Engineer: The target is UPF0102 protein SAMN05661012_01175 from Chitinophaga: MFTHLDLGKKGEEIAQAHFLAQDYIILCTNWKMGRREIDLIVRKEECLVFVEVKTLISDLWGYPEKNVTPAKIRAIQAVADGYMNRMKILPKRIRFDIVSITFRKDGSHELVHFEDCF

The starting nanobody is: QVQLVESGGGSVQAGGSLRLSCAASGVTSNIHQMGWFRQAPGKQREFVAAIVVDTGITYYADSVKGRFTITRDNAKNTMYLQMDSLKPEDTAVYYCNAATVDGTGPTYRYWGQGTQVTVSS

In silico complex, binder last:
Amino acid sequence: MFTHLDLGKKGEEIAQAHFLAQDYIILCTNWKMGRREIDLIVRKEECLVFVEVKTLISDLWGYPEKNVTPAKIRAIQAVADGYMNRMKILPKRIRFDIVSITFRKDGSHELVHFEDCF
Amino acid sequence: QVQLVESGGGSVQAGGSLRLSCAASGVTSNIHQMGWFRQAPGKQREFVAAIVVDTGITYYADSVKGRFTITRDNAKNTMYLQMDSLKPEDTAVYYCNAATVDGTGPTYRYWGQGTQVTVSS
């Protein structure tokens, strides 16, 4: 059984594989600006996507969690702006996605990908 | 623009090893990421492994982690997939893939024609 830290890392690896399987290119993982971070930055064609990965342990209750507070949204958008400026990237389209991963007690997981959340 | 040629496929017994190669030619300077995908008959194409060219960072699907190793020889523009401890479930056509990134422009993706890997029980 994984620790909570191991499950968070596992969830990020699952999300990375998910995007790779959908023909995205991984540009960066765990991009940091001060105390803020974006879990995953990917690109497909002319679309740059900033991804928040959420991990949950649950068998019975709860919908895939996709809620993000207005403060968190502003933080993610600020870090995304910093990334684009630092890397000199001017994409035609920007997208903010949430990938929610629920680990079950039997060792399985479920992934729900929410595109264009904010 | 970019041409990819796979080689090294074949038949082996379960527990055996194979090494796939993917040679890139043409306009290769903008290649950012290379990788391997596979497709078994009647199934969807599945991600296997990827490598980011400039950093050397590698990614693996859970089903192959610890058994497969992706590497790249920059001088030869050639990517390799070392496949150890092969299982019948690894049987598939393996495709190499390269993705280019041109600064502010779009990304482009290129595929090889595939090489068959068959693992017998």

How does it sit?

Analyst: Every structure and outcome here is computed by a prediction model, not measured. Numbering is sequential along each chain.

The binder's CDR1 residues His32 and Gln33 rest on target Ile25 and hydrogen-bond to the Ile26 backbone. CDR3 also covers Ile25 and bonds to the target backbone at Asp23, Tyr24, Arg43 and Glu45. Binder Phe47, Ala50 and Tyr59 gather around Leu20 on a target helix, while framework Arg45, Asp62 and Lys65 form salt bridges with target Asp23, Lys10 and Glu13, respectively. This design is our initial reference, the running best against which each step is compared.

Engineer: What about G105W in CDR3? That glycine's backbone bonds to target Arg43.

Analyst: It ranks worse. The model cannot place this variant reliably, so contacts offer no explanation.

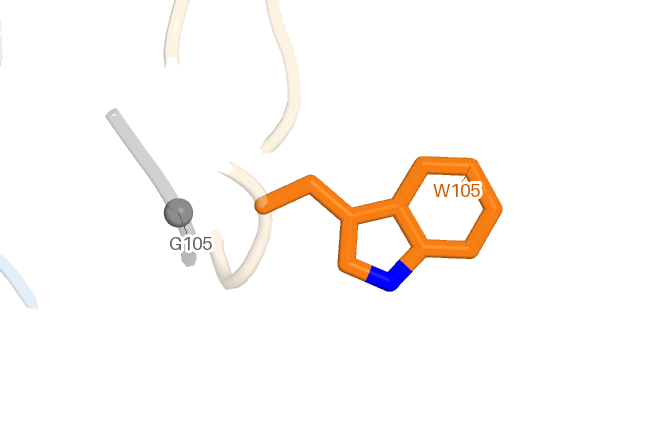
G105W, with the old residue in gray and the new in orange; target residues, blue in close-ups, are too distant to appear here. In every panel, a dashed line is a polar contact in that particular model; the description keeps to bonds found in a majority of the models.

Engineer: And G103A with T104D? Both original residues graze target Arg43, and the threonine also skims Lys88 and Leu90.

Analyst: The pair is predicted to be neutral and is not kept. Ala103 brushes target Lys88, Ile89 and Leu90, while Asp104 finds no lasting partner. These side chains probably contribute little.

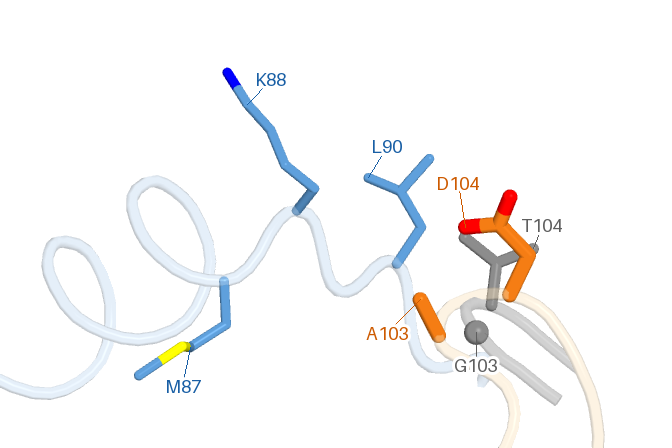
G103A and T104D with target Met87, Lys88 and Leu90.

Engineer: Ala50 in CDR2 lies against target Leu20. What does A50V do?

Analyst: It ranks about the same, so alanine stays. Valine meets the same leucine, apparently fitting without adding anything.

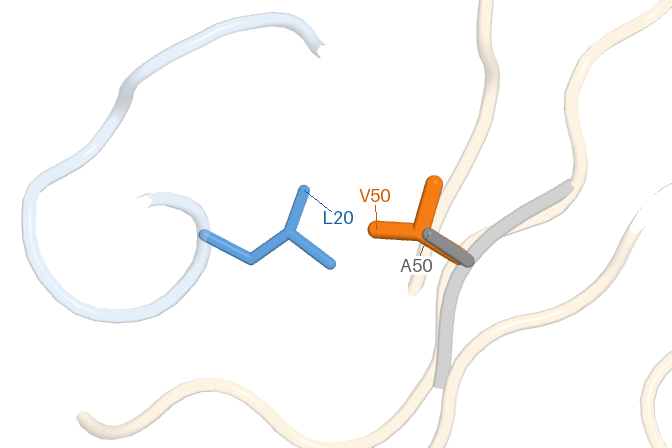
A50V beside target Leu20.

Engineer: Next come V101L and T107S in CDR3. Val101 just reaches target Ile25; Thr107 sits against target Ile25 and Arg43 and bonds to the Glu45 backbone.

Analyst: Together they rank far better and become the reference. Leu101 lightly touches target Leu27 and Arg43. Ser107 retains the bond to target Glu45 and adds a backbone-to-backbone one, while framework Phe37 settles onto target Ala21. Losing threonine's methyl may let the backbones approach more closely, but neither mutation can be credited alone.

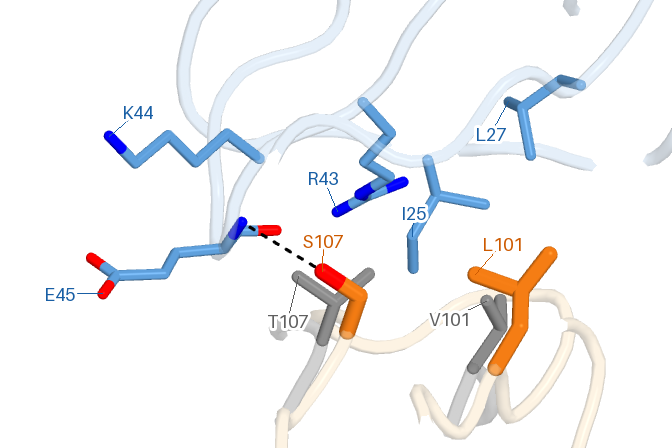
V101L and T107S with target Ile25, Leu27, Arg43, Lys44 and Glu45.

Engineer: How about R109K? The arginine leans on target Asp23 and bonds to the backbones of Asp23 and Tyr24.

Analyst: That is predicted to be deleterious. Lysine keeps the Asp23 contacts but loses the Tyr24 bond. The charge is unchanged, so arginine's branched array of hydrogen-bond donors probably matters.

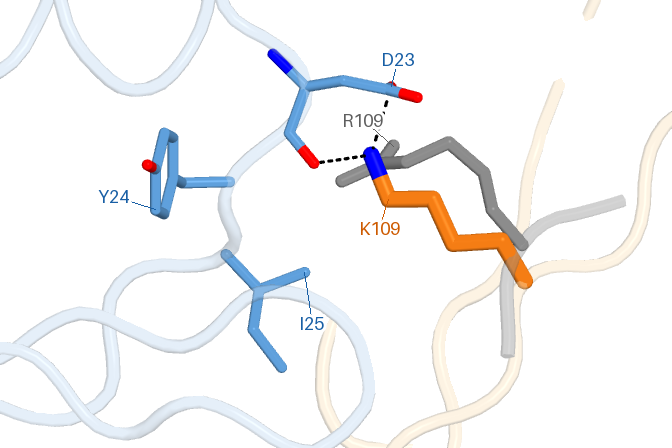
R109K with target Asp23, Tyr24 and Ile25.

Engineer: What happens with S107H, replacing the serine bonded to target Glu45?

Analyst: It ranks far worse. Histidine presses against target Ile25, Lys44 and Glu45 and still bonds to Glu45, but the backbone-to-backbone link disappears. The ring may hold the chains apart.

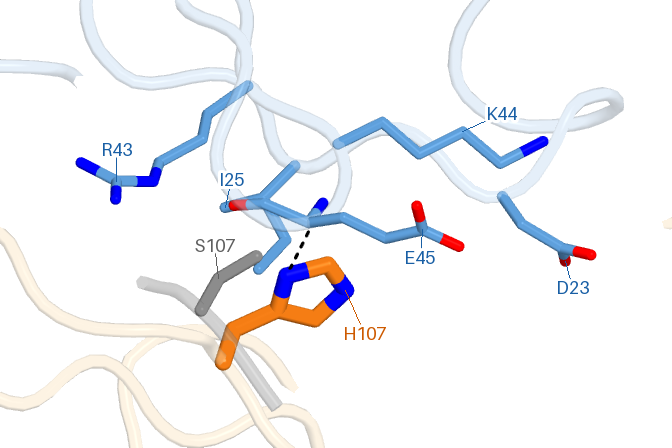
S107H with target Asp23, Ile25, Arg43, Lys44 and Glu45.

Engineer: And Y59W with S107D? Tyr59 in CDR2 covers target Gln16, Leu20 and Ile26, and the serine pairs with target Glu45.

Analyst: This step is predicted to be strongly deleterious. Tryptophan keeps tyrosine's contacts and adds a hydrogen bond to Gln16. Aspartate touches and bonds to Glu45 without the backbone pairing, and binder Phe37 leaves target Ala21. The lost pairing is a plausible cause, though the two effects cannot be separated.

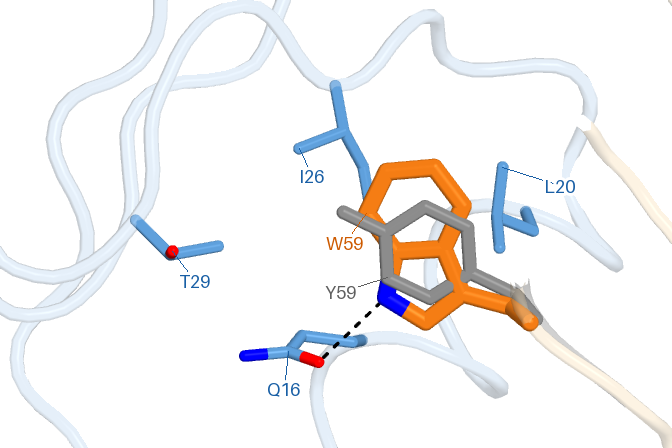
Y59W with target Gln16, Leu20, Ile26 and Thr29.

Engineer: Suppose L101G comes with S107E. The leucine skims target Leu27 and Arg43, and the serine still holds Glu45.

Analyst: The combination ranks far worse. Gly101 only grazes target Arg43. Glu107 forms a salt bridge with that arginine and bonds to target Glu45, but lacks the backbone pairing. Binder Phe37, Pro106 and Arg109 lose their contacts with target Ala21, Glu46 and Tyr24, respectively, suggesting a wider loosening.

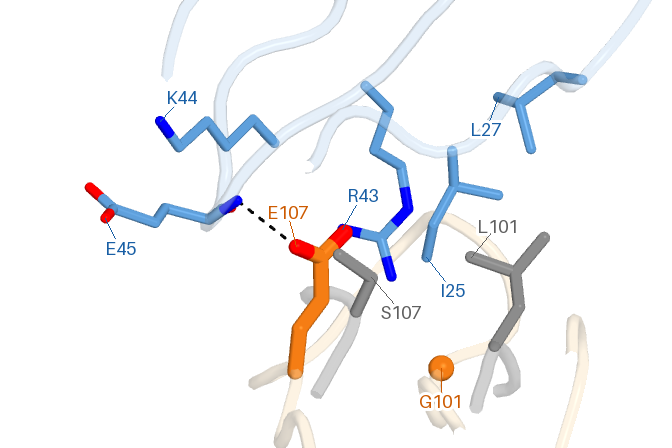
L101G and S107E with target Ile25, Leu27, Arg43, Lys44 and Glu45.

Engineer: In CDR1, His32 rests on target Ile25 and bonds to the Ile26 backbone. What does H32Y do?

Analyst: It is predicted to be beneficial and joins the reference. Tyrosine preserves both interactions and also reaches target Leu27. Its larger ring probably covers more of this hydrophobic strand.

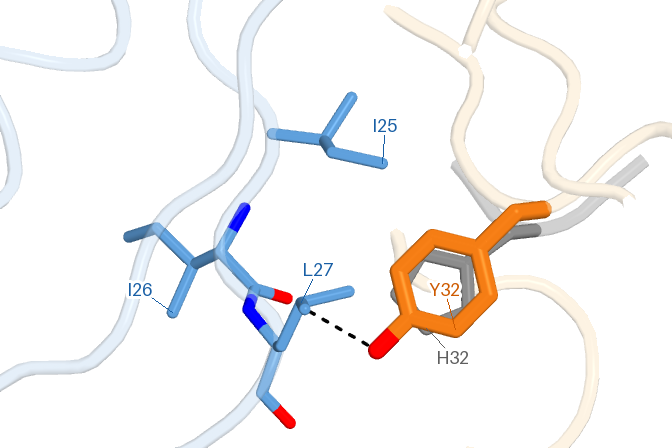
H32Y with target Ile25, Ile26 and Leu27.

Engineer: And Y59F, where the tyrosine meets target Gln16, Leu20 and Ile26?

Analyst: The prediction is neutral, and tyrosine remains. Phenylalanine makes the same contacts, so the hydroxyl looks dispensable.

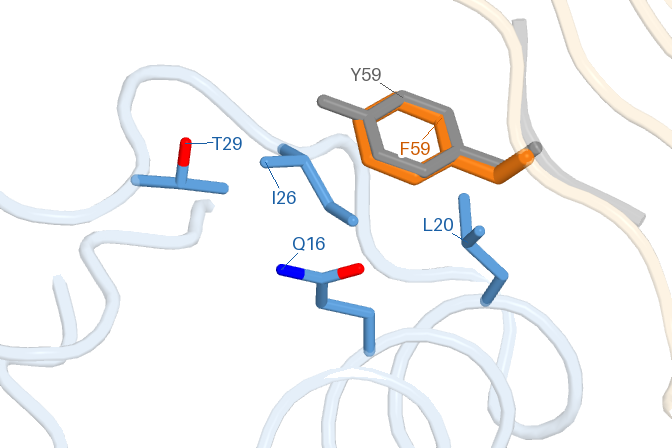
Y59F with target Gln16, Leu20, Ile26 and Thr29.

Engineer: What about S107E alone, at the serine paired with target Glu45?

Analyst: It ranks worse. Glutamate makes a salt bridge with target Arg43, lies against Lys44 and Glu45, and bonds to the Glu45 and Glu46 backbones. However, the backbone pairing goes, as does binder Pro106's contact with target Glu45. Close fit seems to matter more than the added charge pair.

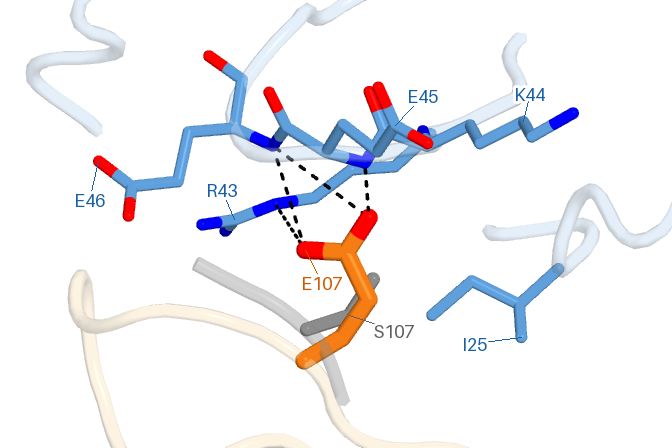
S107E with target Ile25, Arg43, Lys44, Glu45 and Glu46.

Engineer: Val52 in CDR2 makes only glancing contact with target Ile26. How does V52M fare?

Analyst: It ranks far worse. Methionine's contact is similarly faint, but binder Tyr32 loses its bond to the target's Ile26 backbone. The longer side chain may disturb CDR1.

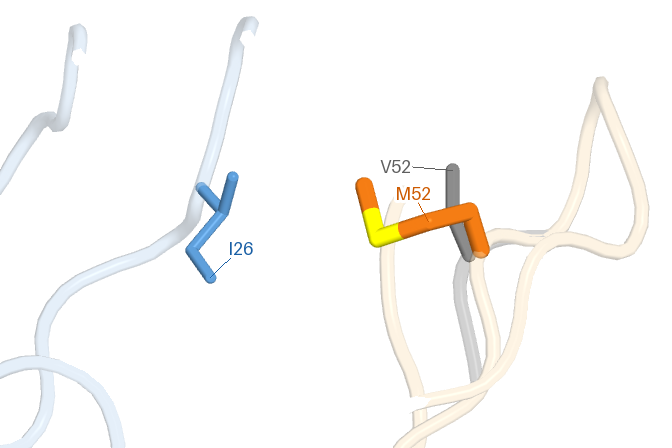
V52M beside target Ile26.

Engineer: And G103D, at the glycine that brushes target Arg43?

Analyst: It is predicted to be neutral and is not carried forward. Aspartate has no persistent target contact, consistent with a tolerant spot at the interface's edge.

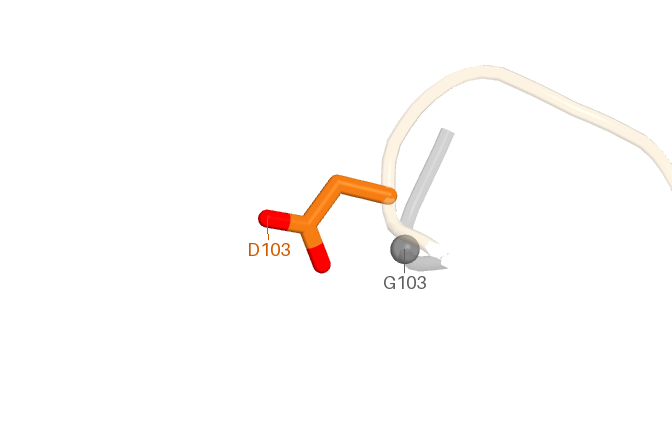
G103D, with no target residue near enough to draw.

Engineer: What if S107G removes the side chain from the serine bonded to target Glu45?

Analyst: The mutation is predicted to be strongly deleterious. Glycine keeps no stable hold on the target. Smallness alone seems insufficient: serine's hydroxyl, or its less flexible backbone, may secure the loop.

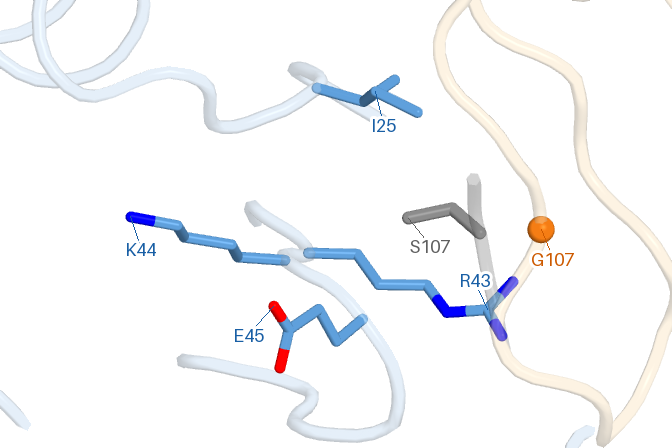
S107G with target Ile25, Arg43, Lys44 and Glu45.

Engineer: How about V52E, at the valine grazing target Ile26?

Analyst: It ranks worse. Glutamate also hardly meets Ile26, while binder Gln33 loses its bond to that residue's backbone and binder Phe47 loses contact with target Ala17. As with methionine, a longer side chain may unsettle its neighbours.

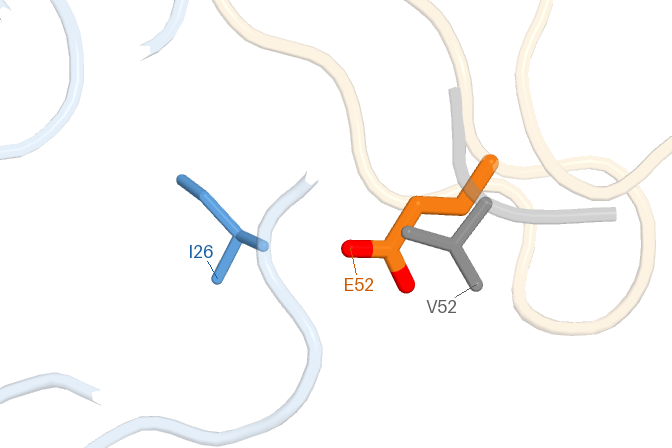
V52E beside target Ile26.

Engineer: In the current reference, binder Leu101 lies on target Ile25. What does L101F do?

Analyst: It ranks better and is kept. Phenylalanine spans target Ile25, Leu27 and Arg43. Binder Gln33 gains a bond to the target's Tyr24 backbone, and binder Ser107 now rests on target Ile25. The broad ring probably fills this patch more completely.

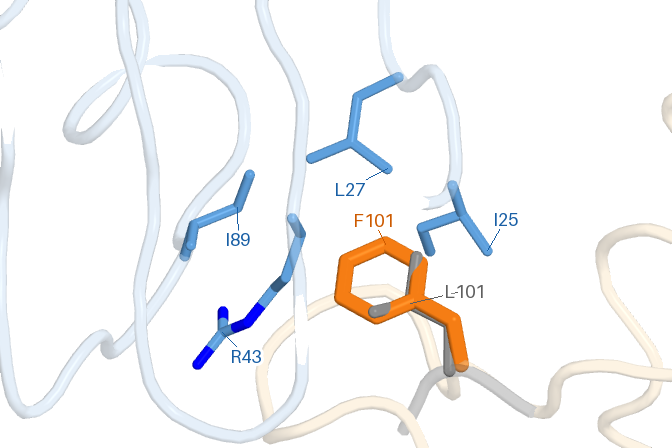
L101F with target Ile25, Leu27, Arg43 and Ile89.

Engineer: Which design is best overall?

Analyst: The one carrying H32Y, V101F and T107S relative to the start. It ranks far better than the starting design, with a confidently predicted interface: QVQLVESGGGSVQAGGSLRLSCAASGVTSNIYQMGWFRQAPGKQREFVAAIVVDTGITYYADSVKGRFTITRDNAKNTMYLQMDSLKPEDTAVYYCNAATFDGTGPSYRYWGQGTQVTVSS

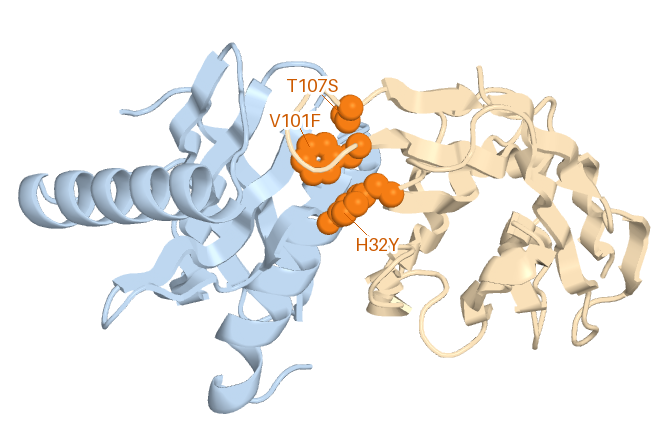
The final complex, with the target pale blue, the binder pale orange, and the H32Y, V101F and T107S side chains as orange spheres.

Engineer: So what does this target want from a binder?

Analyst: The predictions favor covering its hydrophobic strand while hydrogen-bonding to its exposed backbone. Aromatic rings at binder positions 32 and 101 suit target Ile25 and Leu27, with binder Gln33 and Arg109 securing the nearby backbone. At binder position 107, they favor a small, polar serine that allows backbone pairing with target Glu45.

The best design also covers the target helix with Phe37, Phe47 and Tyr59 and retains the framework salt bridges, though no step tests the framework residues. The binder tolerates valine at 50, phenylalanine at 59 and the tested changes at 103 and 104, without gain.

The predictions argue against tryptophan at binder position 105, lysine at 109, long side chains at 52, and bulky, acidic or absent side chains at 107. Here, even a new salt bridge does not appear to repay the loss of a close backbone fit.